Researcher: The target is an ImmA/IrrE family metallo-endopeptidase from Leucobacter.

Target sequence: MDRLYHLAESLGVRIEYADLTWLGRDGDCNTRTRVIRLQPGMLYRLERSVLAHELAHMIRGDRRSIFGHYDAKDEARADEWAAHFLIDMSDYEAAEAKCGNKIDAIAEELDVMDDLVEAYERTLARIGDFLYVGAKLGHYEAKYEVA

Starting minibinder: KYINMKISDLGKNPIVIEFISEIKSEKEFEEIKELLEKVYEKYKHLGMINNINPFSENGKAYVFVILDPKKVKAISDKDYIDFINSILDVLKKF

In silico complex, binder last:
């Protein structure tokens, strides 16, 4: 959670808690006002996944339709962004080795919602045994050893 | 010791870079903050830096760097790489 709050601060995004049950949502993002609203009382795993998802819409500059929905492509890309923010490749590899191909077990091990593990795996599917950082998403990951 | 760097560059949207480095103490983190202020002053004239936000947690220093992608495209690759390396150089000192 602290990484997510610091990211929001870095982006000039405000986080508010509000009852969103009337919308049928756990989170809401207004890219014009730069406010994210979160349903109060979410379990940690859900809250961090929802906040990362809403921050992804903010970063991507996604636009809602006149009916208040993001299109399916934008939702998928937001999940992919959130997944790469929350999931490190080494942690994913360790979770997969421990849990097998069970998405729900991997998600519990990584402390994220299942949807984000699905999104993470979607970005990896085309490369077989190679580490694939979703090139279509513009993500890069590097480690630098300090001698 | 390793320094992790993640970059999100979506073209039209803010570039989000996260650096993560291990630190031995909060004193090292305070030195990191002071040195990052100097990096900001050195490179702020390029106009691309929206924010450099360092914080510490659980024995690690995190640095979020938010860049304006239009401004990044307007500067030379050398200036961009020098800026990134300057941040890495700060983290490598510790």

Modeller: Every structure and binding outcome here is predicted, not measured.

Researcher: For the first trial, describe what the binder change N4T does to predicted affinity.

Modeller: Predicted affinity holds about steady. In the binder's first strand, N4 rests against target K143, and threonine touches target E141 as well. The extra contact brings no clear benefit, so the starting design remains the incumbent.

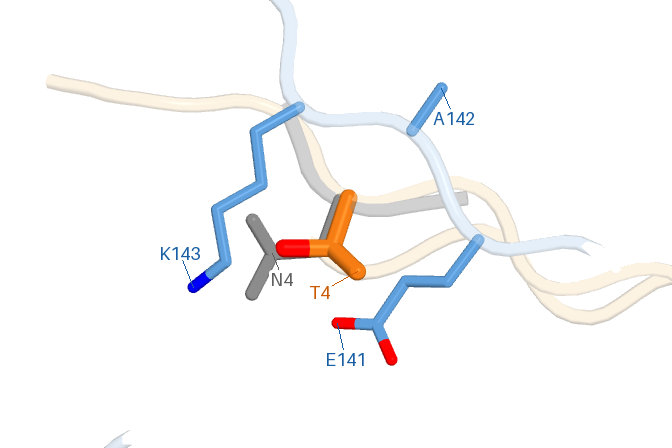
N4T beside target E141 and K143, with the old side chain gray, the new one orange and target residues blue. Only one of the repeated predictions is pictured each time, with dashes for its possible hydrogen bonds; a bond that most other predictions lack is treated as absent in the text.

Researcher: True or false: E18Y weakens predicted binding.

Modeller: True, it becomes far weaker. E18, in the binder's second strand, forms a salt bridge with target R3, while the tyrosine variant cannot be placed reliably. Losing that charge pairing is the likely cause, though the added bulk may also matter.

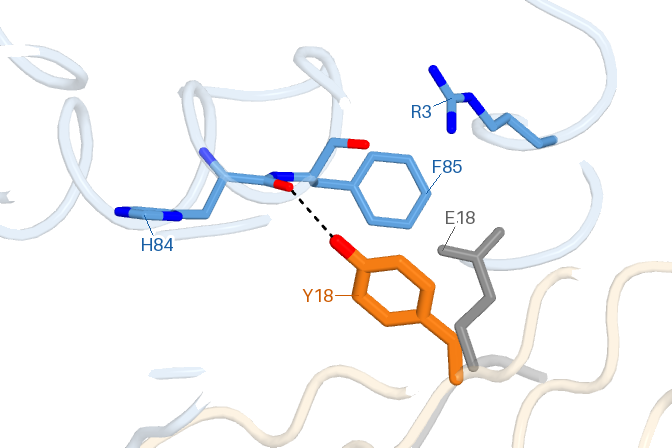
E18Y with target R3, H84 and F85.

Researcher: What is the predicted effect of N53Q on binding?

Modeller: Negative. N53, in the binder's third strand, hydrogen-bonds to target S10 and the backbone of target H6. Glutamine carries the same amide one carbon farther out, which may spoil that geometry, but its binding arrangement is too uncertain to tell.

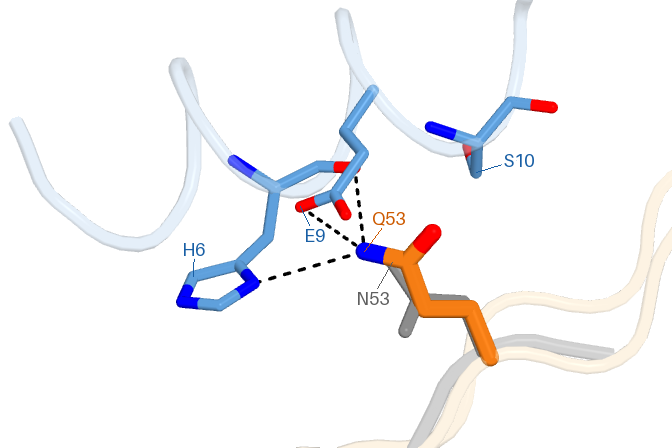
N53Q with target H6, E9 and S10.

Researcher: How would F64T alter engagement with the target?

Modeller: It weakens predicted engagement. From the binder's fourth strand, F64 lies against target H6, L7 and F85. Threonine hydrogen-bonds to target H6 and touches S10, but leaves L7 and F85, and neighbouring contacts shift. A polar bond apparently cannot replace the ring's hydrophobic packing.

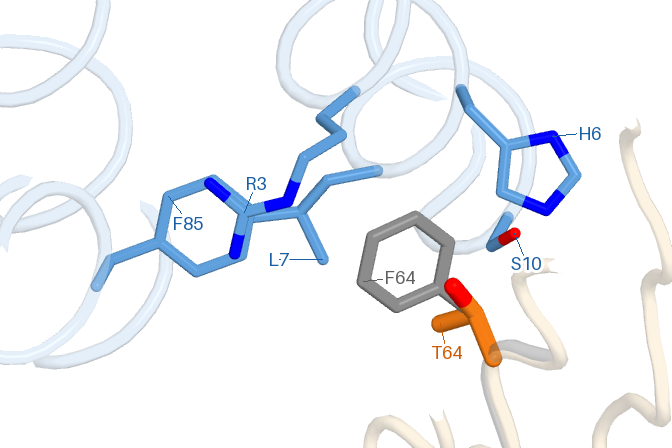
F64T with target H6, L7, S10 and F85.

Researcher: Is the L10F variant expected to bind more tightly than the incumbent?

Modeller: Yes, more tightly. In the loop after the binder's first strand, leucine contacts only target R60, whereas phenylalanine also reaches I59, W81 and G138. That broader packing seems to outweigh the losses: binder K6 gives up its salt bridge to target D88, and binder N13 its packing against target I59 and R60. L10F is carried forward.

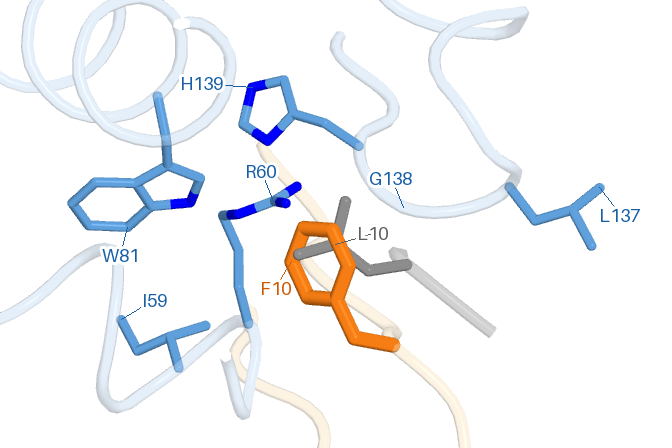
L10F with target I59, R60, W81 and G138.

Researcher: Does F10I cost us anything in binding?

Modeller: Yes, a great deal of predicted binding is lost. Like leucine, isoleucine reaches only target R60, and the return of binder N13's packing does not compensate. This patch appears to suit a broad ring better than a branched aliphatic chain, so the binder keeps F10.

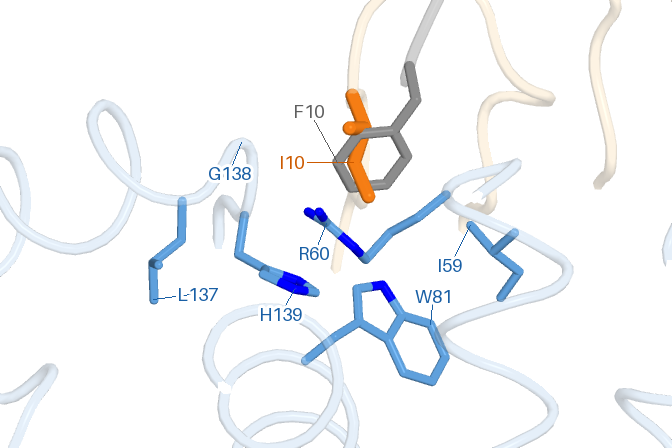
F10I with target I59, R60, W81 and G138.

Researcher: Describe how predicted affinity responds to K92V.

Modeller: It stays about level. Lysine and valine both touch target V146 from the binder's third helix, suggesting that the charge contributes little. The incumbent stands.

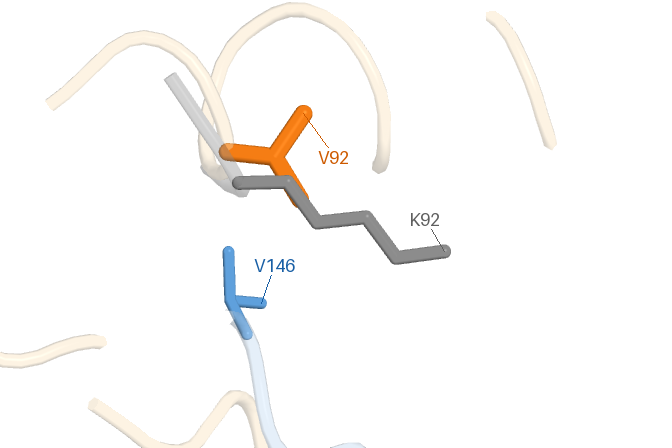
K92V with target V146.

Researcher: True or false: I7Y and N53H together make a weaker binder.

Modeller: False, it is predicted to be stronger. In the binder's first strand, Y7 retains isoleucine's packing and backbone pairing with target Y140 and adds a hydrogen bond from its backbone to target H139. Binder H53 trades a hydrogen bond to target S10 for one to H6, and sits against target H6, E9 and S10. Binder F64 also gains contact with that serine. Both changes are carried forward, though neither can be credited alone.

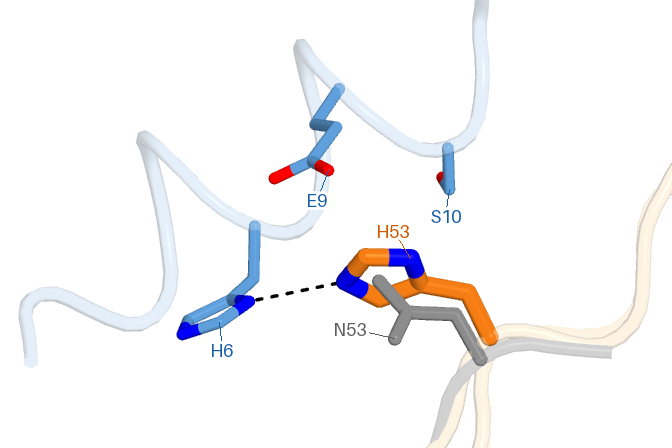
N53H with target H6, E9 and S10.

Researcher: What does N4T do to predicted binding on this incumbent?

Modeller: Neutral. Threonine now exchanges contact with target K143 for E141. This strand pairs with the target through its backbone, which may explain why either side chain serves. The binder keeps N4.

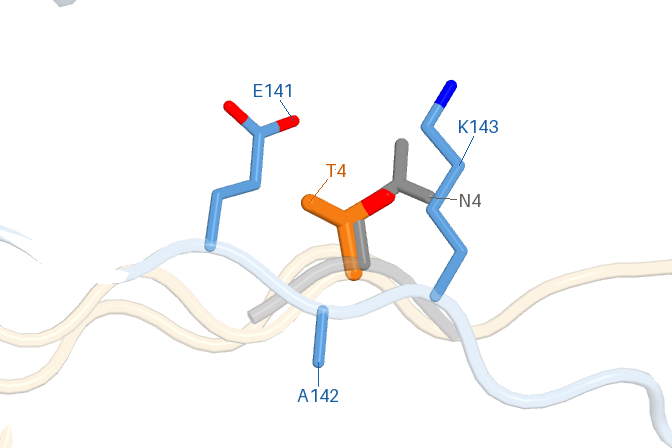
N4T with target E141, A142 and K143.

Researcher: How would N13S affect engagement?

Modeller: It strengthens modelled engagement. In the binder's loop, asparagine hydrogen-bonds to the backbone of target R60, while serine bonds to that of I59. The shorter side chain may fit more comfortably near binder F10, although that ring loses a contact with target L137. This variant becomes the incumbent.

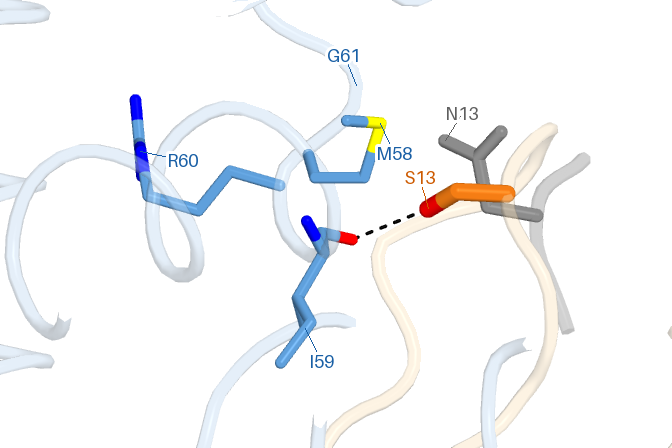
N13S with target I59, R60 and G61.

Researcher: Does the Y2K variant bind more tightly than the incumbent?

Modeller: No, less tightly in the prediction. Y2, in the binder's first strand, lies across target K143 and E145, while lysine only grazes target Y144. The ring probably supplies a packing surface that a flexible, charged chain does not.

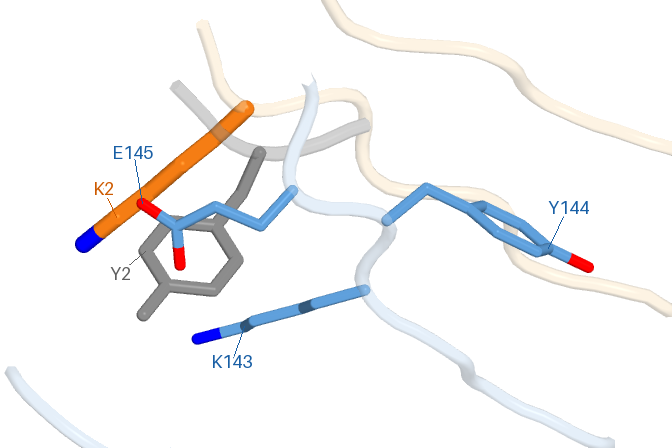
Y2K with target K143, Y144 and E145.

Researcher: Does Y80I cost us any binding?

Modeller: Yes, predicted binding drops. Neither residue makes a consistent target contact from this position in the binder's third helix. Elsewhere, binder K6 loses its hydrogen bond to the backbone of target H84 and touches H139, while binder F10 regains target L137. The effect may be indirect, and the contacts do not settle its cause.

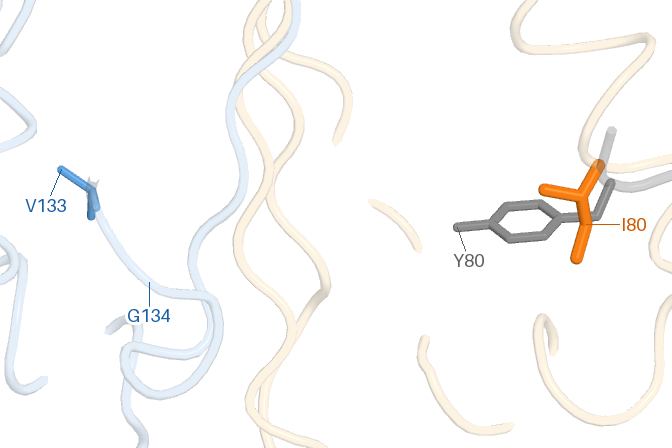
Y80I with target V133 and G134.

Researcher: Describe the effect of E57Y on predicted affinity.

Modeller: It falls sharply. E57, in the binder's third strand, sits near the like-charged target D2. Tyrosine removes that apparent repulsion and rests against the aspartate, but the binder shifts. Binder Y7 loses its backbone pairing with target Y140, and binder S8 its hydrogen bond to target W81. Those losses plausibly outweigh gains such as a salt bridge from binder K6 to target E141.

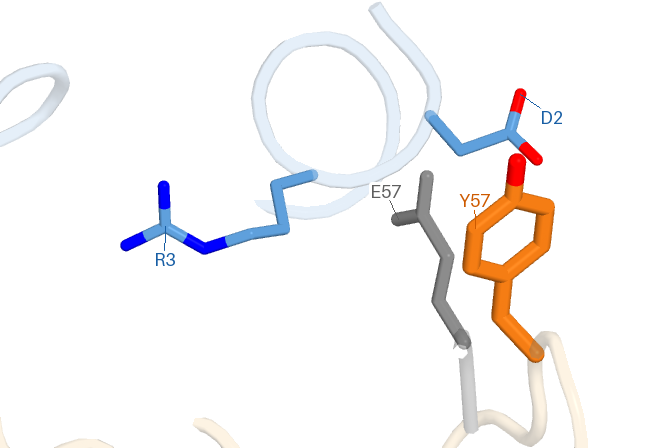
E57Y with target D2 and R3.

Researcher: True or false: combining N51G and E57A weakens binding.

Modeller: True, predicted binding is far weaker, and no dependable bound arrangement emerges. Glycine removes the side chain that hydrogen-bonds to the backbone of target S10 and may loosen the binder's third strand. Alanine removes the charge near target D2. This trial cannot separate their effects.

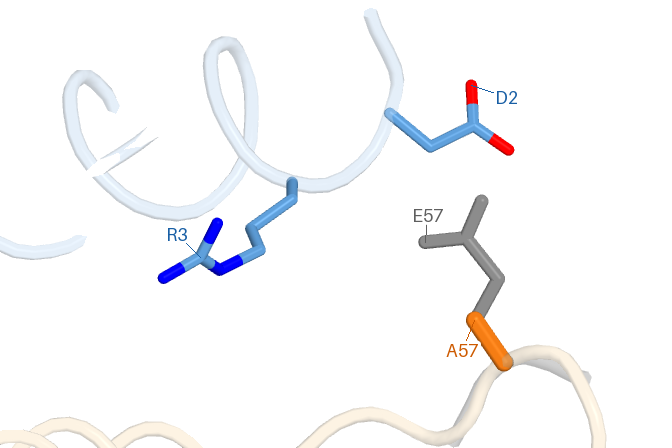
E57A near target D2 and R3, with the variant laid onto the earlier design's pose.

Researcher: How does F64A affect predicted binding?

Modeller: Negative, and strongly so. The incumbent's ring covers target H6, L7, S10 and F85, whereas alanine merely brushes S10. As with threonine, a small side chain seems to leave this patch unfilled.

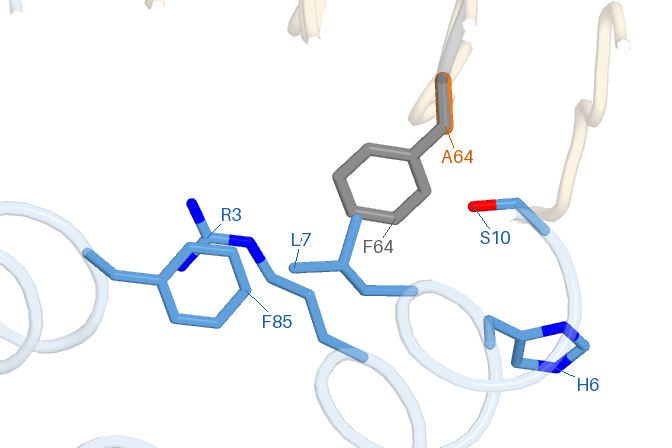
F64A with target H6, L7, S10 and F85.

Researcher: How would F10H together with F64Y alter engagement?

Modeller: The pair greatly weakens predicted engagement, and the variant's placement is too uncertain to assign contacts. Binder F10 had covered the patch around target I59 and W81, and binder F64 the one around target L7 and F85. More polar rings may suit those surfaces poorly, but either change or both could be responsible.

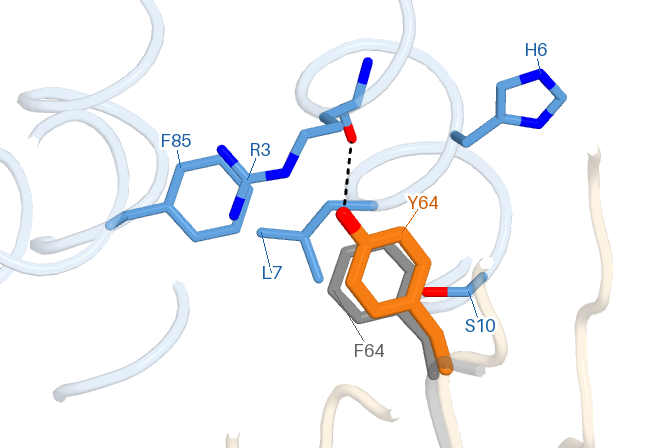
F64Y with target H6, L7, S10 and F85.

Researcher: Which design ranks best overall?

Modeller: The one carrying I7Y, L10F, N13S and N53H. It ranks far above the start, with a confidently predicted interface.

Final sequence: KYINMKYSDFGKSPIVIEFISEIKSEKEFEEIKELLEKVYEKYKHLGMINNIHPFSENGKAYVFVILDPKKVKAISDKDYIDFINSILDVLKKF

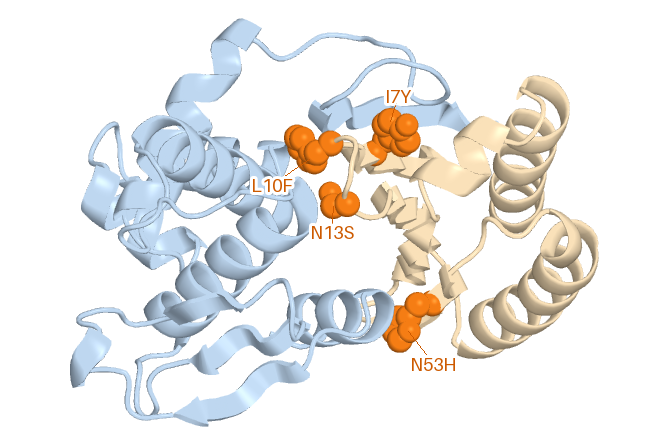
The final complex, with the target pale blue, the binder pale orange and side chains that differ from the start as orange spheres.

Researcher: What does this target want from a binder?

Modeller: The predictions favor a first strand that pairs backbone to backbone along target G138 to V146, with binder Y2 lying across target K143 and E145. They favor phenylalanine at binder position 10, against target I59, R60 and W81, and at binder position 64, against target H6, L7 and F85. Among polar contacts, they favor binder E18 opposite target R3 and a small serine at binder position 13. Binder Y7 and H53 are supported as a pair, while binder positions 4 and 92 tolerate the changes tried.

On the binder, the predictions argue against shrinking F64, making position 10 aliphatic, or making both rings more polar at once. They also disfavor lysine at 2, tyrosine at 18 or 57, glutamine at 53, and N51G combined with E57A. Binder E57 and Y80 both look worth keeping, even though one sits near a like charge and the other has no consistent target contact.